# Tuning a nanobody against a PepSY domain-containing protein

The target, from a PepSY domain-containing protein of Dehalococcoidia: MATAYDMGQEVLIKTVSEKGLSVREAAIRPYSGHTGMISDYHWIEPPSGQIFYLYTVRIGDTSKEIVLYEDEIEAVY

The starting nanobody: QVQLQESGGGLVQAGGSLRLSCAASGRTFSLYDTGWFRQAPGKEREFVAAVISLNGNTYNADSVKGRFTISRDNAKNTVSLQMNSLKPEDTAVYYCAAGILLDLEEEEFDYWGQGTQVTVSS

This is the structural model for those sequences.
């Protein structure tokens, strides 16, 4: 199964809502608008059966890595 | 994908302390957010605490704030709940849970342990 992003691909971490931030959005907010590079990918299959793809993203030129959902990032063109 | 097993429950006097532990199996445990819920007899199950895998932030229910501390050890695949200054109203079955959270809603937790009984005597 092909992933939406390749190893080494540059991605942009999407902006989050400014109003009524969820717990997940609050966790992402320090990284919103930053770019990073895909350094690993993962998939999980919750009891609902639909596979979720997650990506380890290395932030900027740092050693900081965070794991983001596929829909929390987008390609940089 | 994830199996959870609680331990550390028991009988304790009011004012005392207990530490609950939740052992997880599964290679993807580190990808999940985790938390603790509890259910007292005749009551609905309620949120106690959670830790968010992305940033390690923790959240506590108001009723346990300042007394309970959730912590997580990804190297050991465990999550723990340190319970201090225990009160009789803390008596409940405590459940470890894991899921992919947007917020702290019970329905977002997909995996649940069997529960461990905590009884606080007056």
């Amino acid at each position: 199964m092909a992933t939406a992003y390749d190893m080494g691909q540059e991605v942009l971490i999407k902006t989050v809502s400014e109003k009524g931030l969820s717990v997940r959005e609050a966790a992402i907010r320090p990284y919103s608008g930053h770019t990073g590079m895909i350094s690993d990918y993962h998939w999980i299959e919750p009891p609902s059966g639909q596979i979720f793809y997650l990506y380890t993203v290395r932030i900027g030129d740092t050693s900081k890595e965070i794991v983001l959902y596929e829909d929390e990032i987008e390609a940089v063109y | 994908q994830v199996q959870l097993q609680e331990s550390g429950g028991g009988l304790v006097q009011a004012g005392g302390s207990l530490r609950l532990s939740c052992a997880a199996s599964g290679r993807t445990f580190s990808l999940y957010d985790t938390g603790w819920f509890r259910q007292a007899p005749g009551k609905e199950r309620e949120f106690v605490a959670a830790v968010i895998s992305l940033n390690g932030n923790t959240y506590n229910a108001d009723s346990v704030k300042g007394r309970f501390t959730i912590s997580r050890d990804n190297a050991k695949n465990t999550v723990s709940l340190q319970m201090n200054s225990l009160k009789p109203e803390d008596t409940a079955v405590y459940y470890c849970a894991a899921g992919i959270l947007l917020d702290l809603e019970e329905e977002e937790f997909d995996y649940w342990g069997q529960g461990t009984q905590v009884t606080v005597s007056s």

The site combines a helical stretch, including target Val23, Arg24 and Ala27, with a largely hydrophobic strand surface, including target Ile44, Phe52, Ile66, Val67 and Tyr69. The binder's CDR1 loop lies on the strands, CDR2 mainly meets the helical stretch, and CDR3 reaches both. Residues are numbered sequentially along each chain, without an antibody numbering scheme.

All structures and effects on binding here are computed, not measured. Each design is made from the running best, initially the starting nanobody, and compared with it.

## CDR3 beside the proline loop

Binder Asp110 rests against target Pro47. What does Asp110Ser do?

Predicted affinity is essentially unchanged, and the substitution is not carried forward. Serine still meets target Pro47, which suggests that this contact does not need a negative charge.

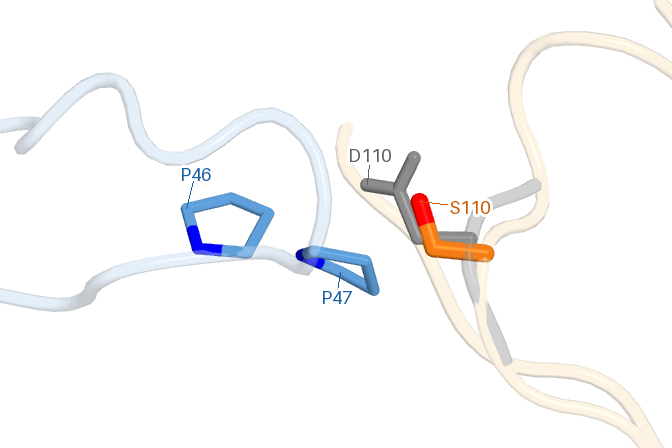
Asp110Ser is shown beside target Pro46 and Pro47, with the old side chain in gray, the new one in orange and target residues in blue. In every panel, a dashed line is a polar contact in that particular model; some don't hold up in repeat predictions, and the text doesn't count them.

## CDR2 and CDR1 across helix and strands

Binder Leu54 lies between target Ala27 and Ile66. How does the similarly sized side chain of Leu54Asp fare?

The design comes out far behind in the prediction. No reliable bound arrangement emerges, so its contacts are unknown. A likely reason is the cost of stripping water from a carboxylate to place it between nonpolar side chains.

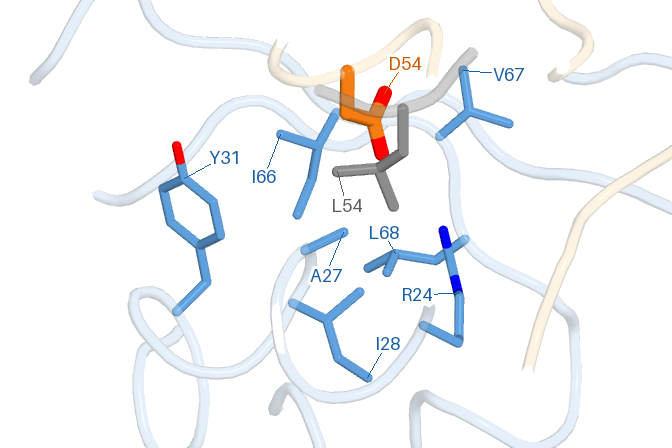
Leu54Asp is shown among target residues including Ala27, Ile28 and Ile66.

Leu54Ala/Tyr111Phe shortens that same leucine and removes the hydroxyl from binder Tyr111, which touches target Pro47. What follows?

Predicted affinity decreases. Ala54 only grazes target Ala27, Tyr31, Lys64 and Ile66, Phe111 has no lasting contact, and binder Thr28 leaves target Ile44. Packing thins at both substituted positions, so either could be responsible.

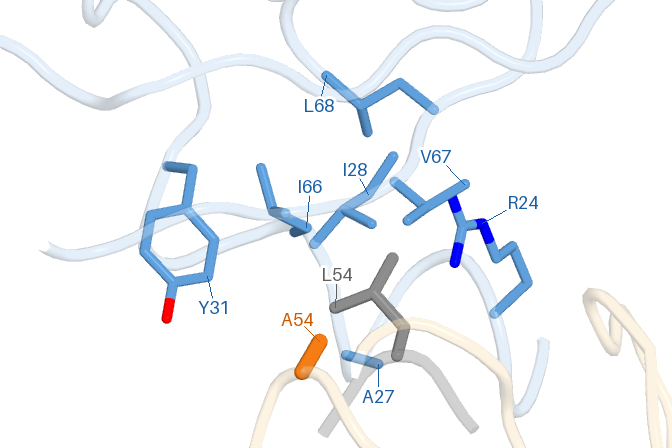
Leu54Ala is shown near target Ala27, Ile28, Tyr31 and Ile66.

Binder Tyr32 contacts target Ile44, while binder Leu54 bridges helix and strand. What if Tyr32Lys/Leu54Arg makes both positive?

The pair is predicted to impair binding severely, and the complex cannot be modelled with confidence. Long, charged side chains probably suit these hydrophobic patches poorly, though their separate effects are unknown.

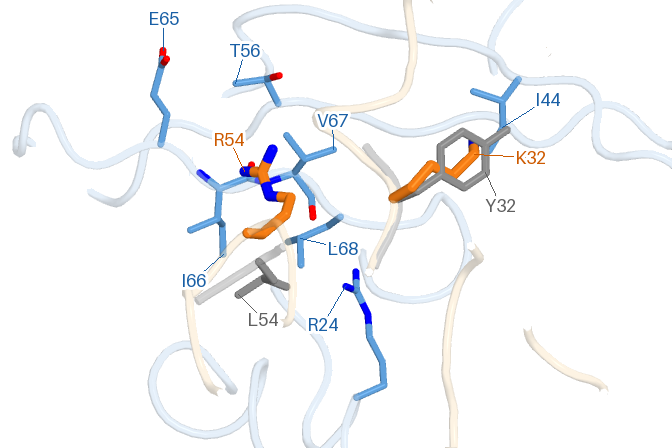
Tyr32Lys/Leu54Arg is laid onto the earlier design's pose, near target Arg24, Ile44, Glu65 and Ile66.

Binder Tyr59 leans on target Val23. What is the effect of Tyr59Glu?

Predicted affinity is lower. Glutamate makes no persistent contact with the target, plausibly because it lacks the broad ring that covers the valine's methyl groups.

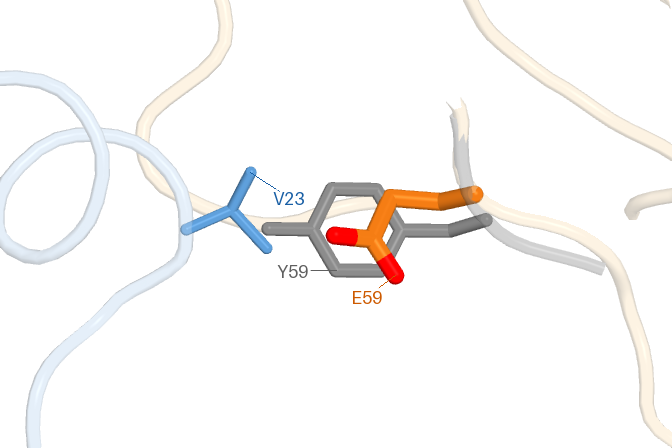
Tyr59Glu is shown with target Val23.

Tyr32Leu exchanges the binder's aromatic contact with target Ile44 for an aliphatic side chain. How does this design compare?

It comes out ahead in the prediction and becomes the running best. Leu32 keeps the contact with target Ile44, and binder Leu31 now joins it there. Target Tyr69 gains a hydrogen bond to the backbone of binder Leu101 and packing from binder Leu102, while binder Asp110 leaves target Pro47. The smaller side chain may let both CDR1 and CDR3 settle more closely on the strands.

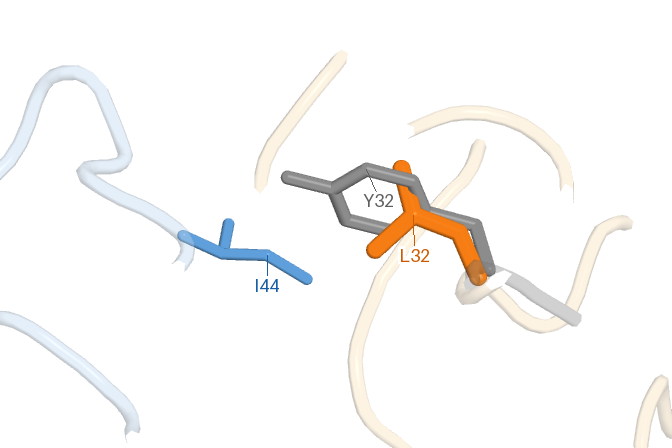
Tyr32Leu is shown with target Ile44.

## Around the target's helical stretch

Binder Tyr59 covers target Val23, while binder Asp103 touches target Ser22 and hydrogen-bonds to the Val23 backbone. What happens with Tyr59Asn/Asp103Leu?

Predicted affinity decreases sharply, and the nanobody finds no dependable placement. Asparagine offers little nonpolar surface, and a leucine side chain cannot accept a hydrogen bond. Either loss, or both, could explain the result.

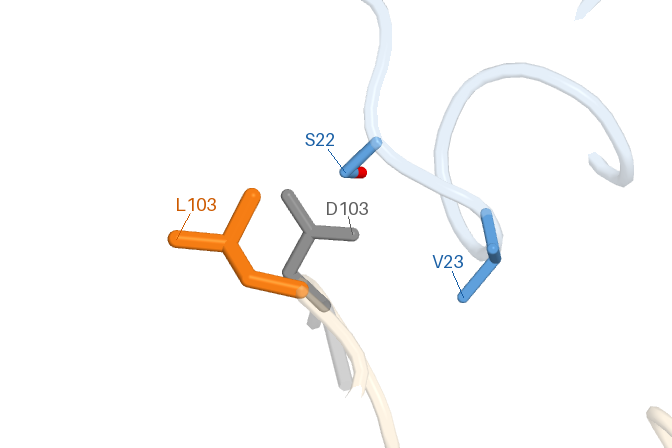
Asp103Leu is shown beside target Ser22 and Val23.

Binder Leu104 also sits against target Val23. How does Leu104Phe affect the design?

It is predicted to be highly damaging. Phenylalanine still touches the valine, but binder Leu31 and Ile100 lose target Ile44, and binder Leu101 loses its bond to target Tyr69. The bulkier ring may shift the nanobody enough to loosen its fit on the strands.

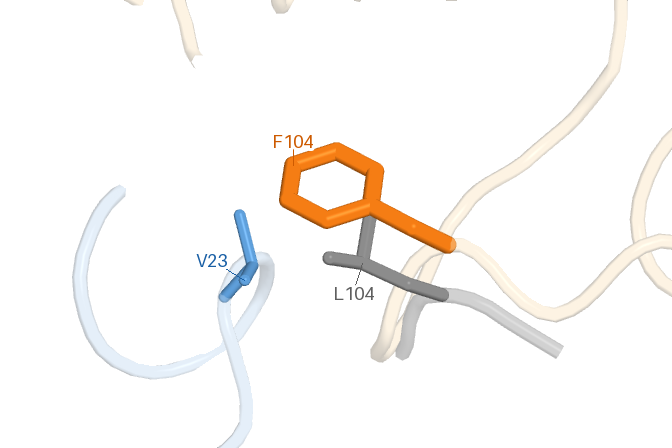
Leu104Phe is shown with target Val23.

Binder Asn55 is a polar residue touching target Ala27. What does Asn55Ile bring?

This design comes out behind in the prediction. Isoleucine meets the same alanine, and the contacts do not explain the decline.

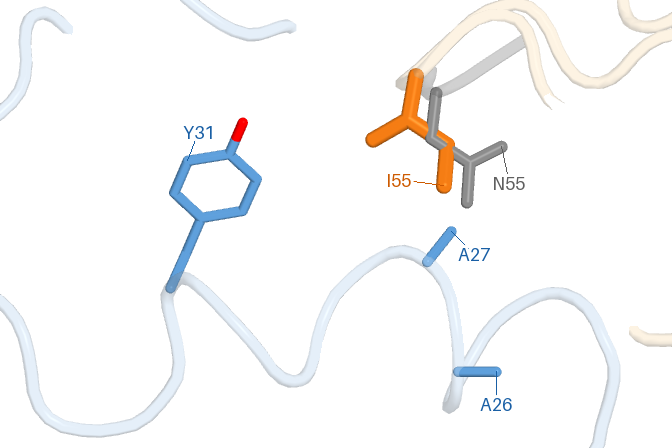
Asn55Ile is shown near target Ala26, Ala27 and Tyr31.

## The strand surface and Val23 of the target

Binder Leu31 nestles among target His42, Ile44 and Val67, and binder Asn55 meets target Ala27. What comes of shrinking both with Leu31Gly/Asn55Ser?

Predicted affinity is much lower. Ser55 keeps its contact, but Gly31 only brushes target Leu54, Val67 and Tyr69. Binder Leu32 leaves target Ile44, and the CDR3 backbone loses its bonds to target Tyr69 and Ser22, although binder Leu54 gains target Tyr31. Removing a hydrophobic anchor from CDR1 is a plausible cause, but the serine may contribute.

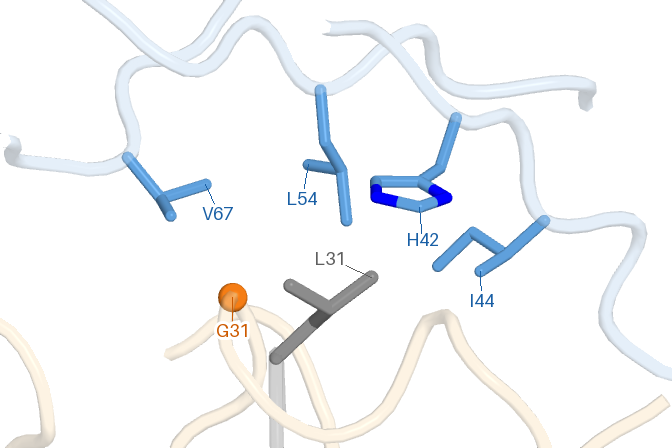
Leu31Gly is shown with target His42, Ile44, Leu54 and Val67.

Tyr59Ser replaces the binder's ring on target Val23 with a short side chain that also bears a hydroxyl. Where does this design land?

It lands far behind in the prediction. Ser59 has no stable partner, binder Leu31 trades target Ile44 for target Leu54, and binder Leu101 and Leu102 lose their contacts with target Tyr69. Together with Tyr59Glu, this suggests that the ring's packing matters and may steady the wider interface.

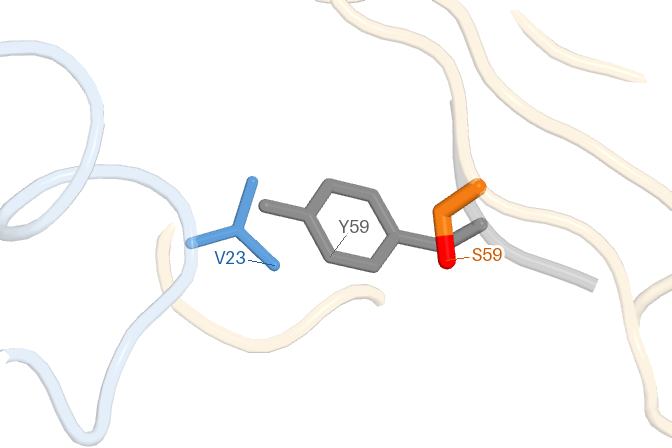
Tyr59Ser is shown with target Val23.

Binder Leu101 hydrogen-bonds to target Tyr69 through its backbone. What does Leu101Asp change?

The substitution is predicted to impair binding greatly. Asp101 keeps the bond and even packs against the tyrosine, but binder Leu102 loses its backbone bonds to target Ser22 and Arg24, and binder Leu31 leaves target Ile44. The leucine side chain may help shape CDR3 so that its neighbor can form those bonds.

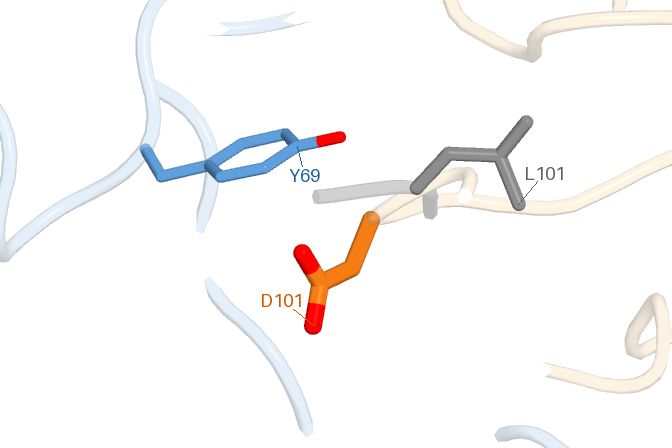
Leu101Asp is shown with target Tyr69.

Leu31Ile moves the branch point of the binder side chain that meets target His42, Ile44 and Val67. How does the isomer do?

Predicted affinity decreases. Ile31 retains those partners and adds target Leu54. Elsewhere, binder Gln1 loses target Ile44, binder Leu102 loses target Tyr69, and binder Leu54 exchanges target Ile28 for target Tyr31. Branching nearer the backbone may nudge the nanobody, so that a local gain costs packing farther away.

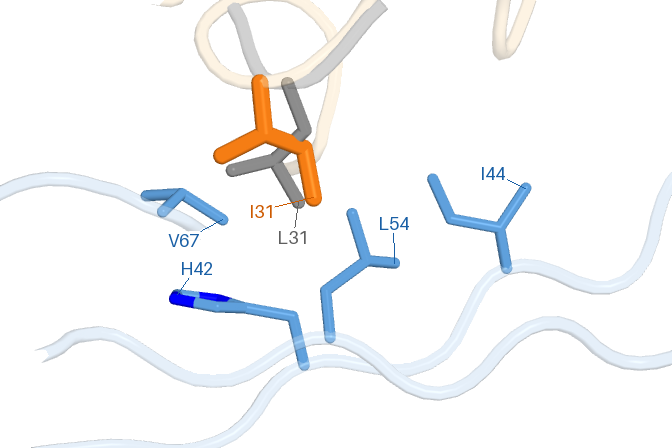
Leu31Ile is shown among target His42, Ile44, Leu54 and Val67.

## CDR3 near target Tyr69, and the CDR2 flank

Binder Leu102 lies against target Arg24 and Tyr69, with backbone bonds to target Ser22 and Arg24. Binder Asp110 now touches target Pro46. What is the result of Leu102Tyr/Asp110Gln?

Predicted affinity increases, and both substitutions join Tyr32Leu in the running best. Tyr102 keeps the backbone bonds and the Tyr69 contact, gives up packing on Arg24, and both touches and hydrogen-bonds to target Asp71. Gln110 reaches target Phe52 as well as Pro46. A hydroxyl paired with a carboxylate and glutamine's longer reach could each help, so neither substitution can take sole credit.

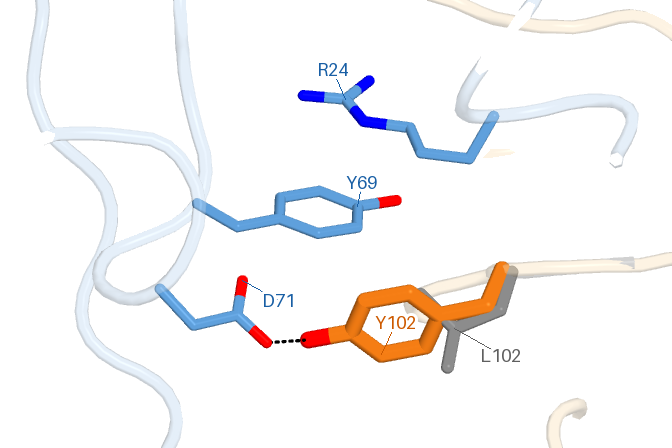
Leu102Tyr is shown with target Arg24, Tyr69 and Asp71.

Asn55Thr/Tyr102Gly alters the binder residue on target Ala27 and removes the ring that meets target Tyr69 and Asp71. How does the pair perform?

It is predicted to be damaging. Thr55 still touches the alanine, Gly102 keeps the backbone bonds, and binder Asp103 gains packing on target Val23. However, the ring's contacts vanish, as does a hydrogen bond from binder Asp33 to target Tyr69. Lost packing and a more flexible loop could explain this, though the threonine's share is unknown.

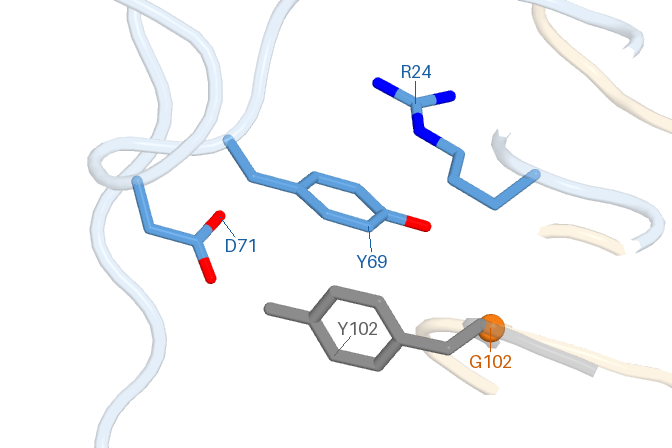
Tyr102Gly is shown near target Arg24, Tyr69 and Asp71.

Binder Ile100 sits in a patch formed by target Ile44, Phe52, Leu54 and Tyr69. What does Ile100Leu do there?

It is predicted to be tolerated, with no clear gain, so the running best keeps isoleucine. Leucine reaches the same partners, suggesting that the patch accepts either shape. Binder Tyr102 gains packing on target Arg24, while binder Leu31 and Leu32 lose target Ile44 and binder Gln110 loses target Phe52.

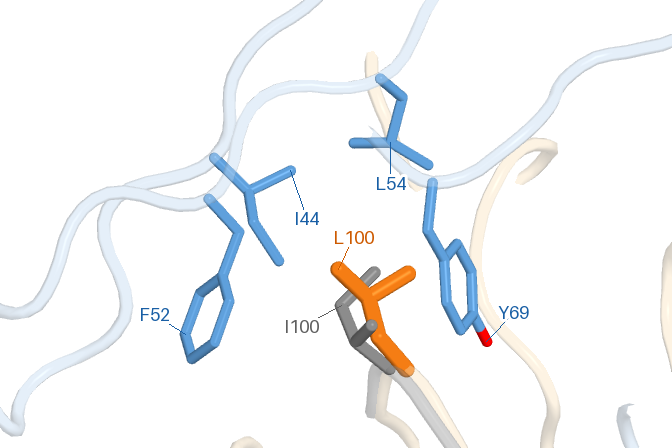
Ile100Leu is shown among target Ile44, Phe52, Leu54 and Tyr69.

Binder Leu54 contacts target Ala27, Ile28 and Ile66, and the ring of binder Tyr102 contacts target Tyr69 and Asp71. What follows from Leu54Gly/Tyr102Leu?

Predicted affinity is far lower, with no trustworthy model of the complex. Earlier designs dock with leucine at 102, so suspicion falls mainly on the missing side chain at 54, although losing the bond to target Asp71 may add to the cost.

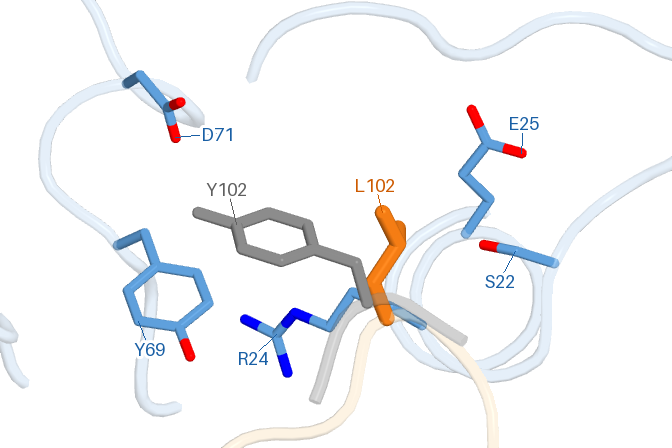
Tyr102Leu is shown near target Ser22, Arg24, Tyr69 and Asp71.

## The whole interface

The best design overall carries Tyr32Leu/Leu102Tyr/Asp110Gln. It comes out far ahead of the starting nanobody in the prediction, with a confidently modelled interface.

Its sequence: QVQLQESGGGLVQAGGSLRLSCAASGRTFSLLDTGWFRQAPGKEREFVAAVISLNGNTYNADSVKGRFTISRDNAKNTVSLQMNSLKPEDTAVYYCAAGILYDLEEEEFQYWGQGTQVTVSS

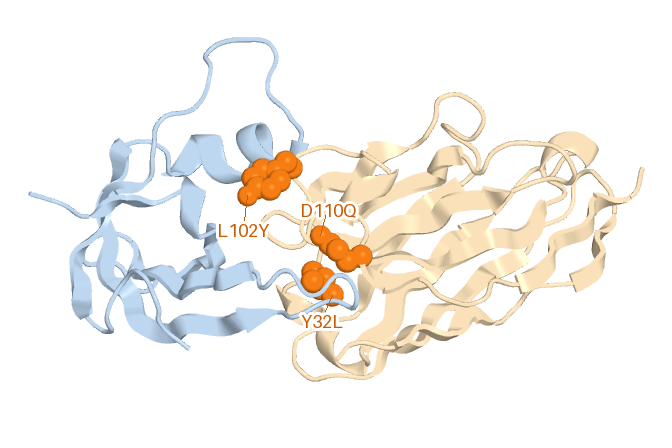
The final complex is shown with the target in pale blue, the binder in pale orange and the side chains of Tyr32Leu/Leu102Tyr/Asp110Gln as orange spheres.

On the strands around target Ile44, the predictions favor aliphatic binder side chains: leucine at 31 and 32, and isoleucine or leucine at 100. Along the helical stretch, they favor binder Leu54 bridging to target Ile66, binder Tyr59 and Leu104 around target Val23, and asparagine over isoleucine at binder position 55.

They also favor a CDR3 whose backbone bonds to target Ser22, Arg24 and Tyr69, with binder Leu101 and Asp103 retained. Binder Tyr102, reaching target Asp71, and binder Gln110, reaching target Phe52, are supported as a pair.

The predictions argue against charged or very small side chains at binder position 54, removal of the ring at 59, and aspartate at 101. Hydrophobicity alone is not enough either: isoleucine at 31 and phenylalanine at 104 keep their local contacts yet lower predicted affinity, so shape appears to matter too.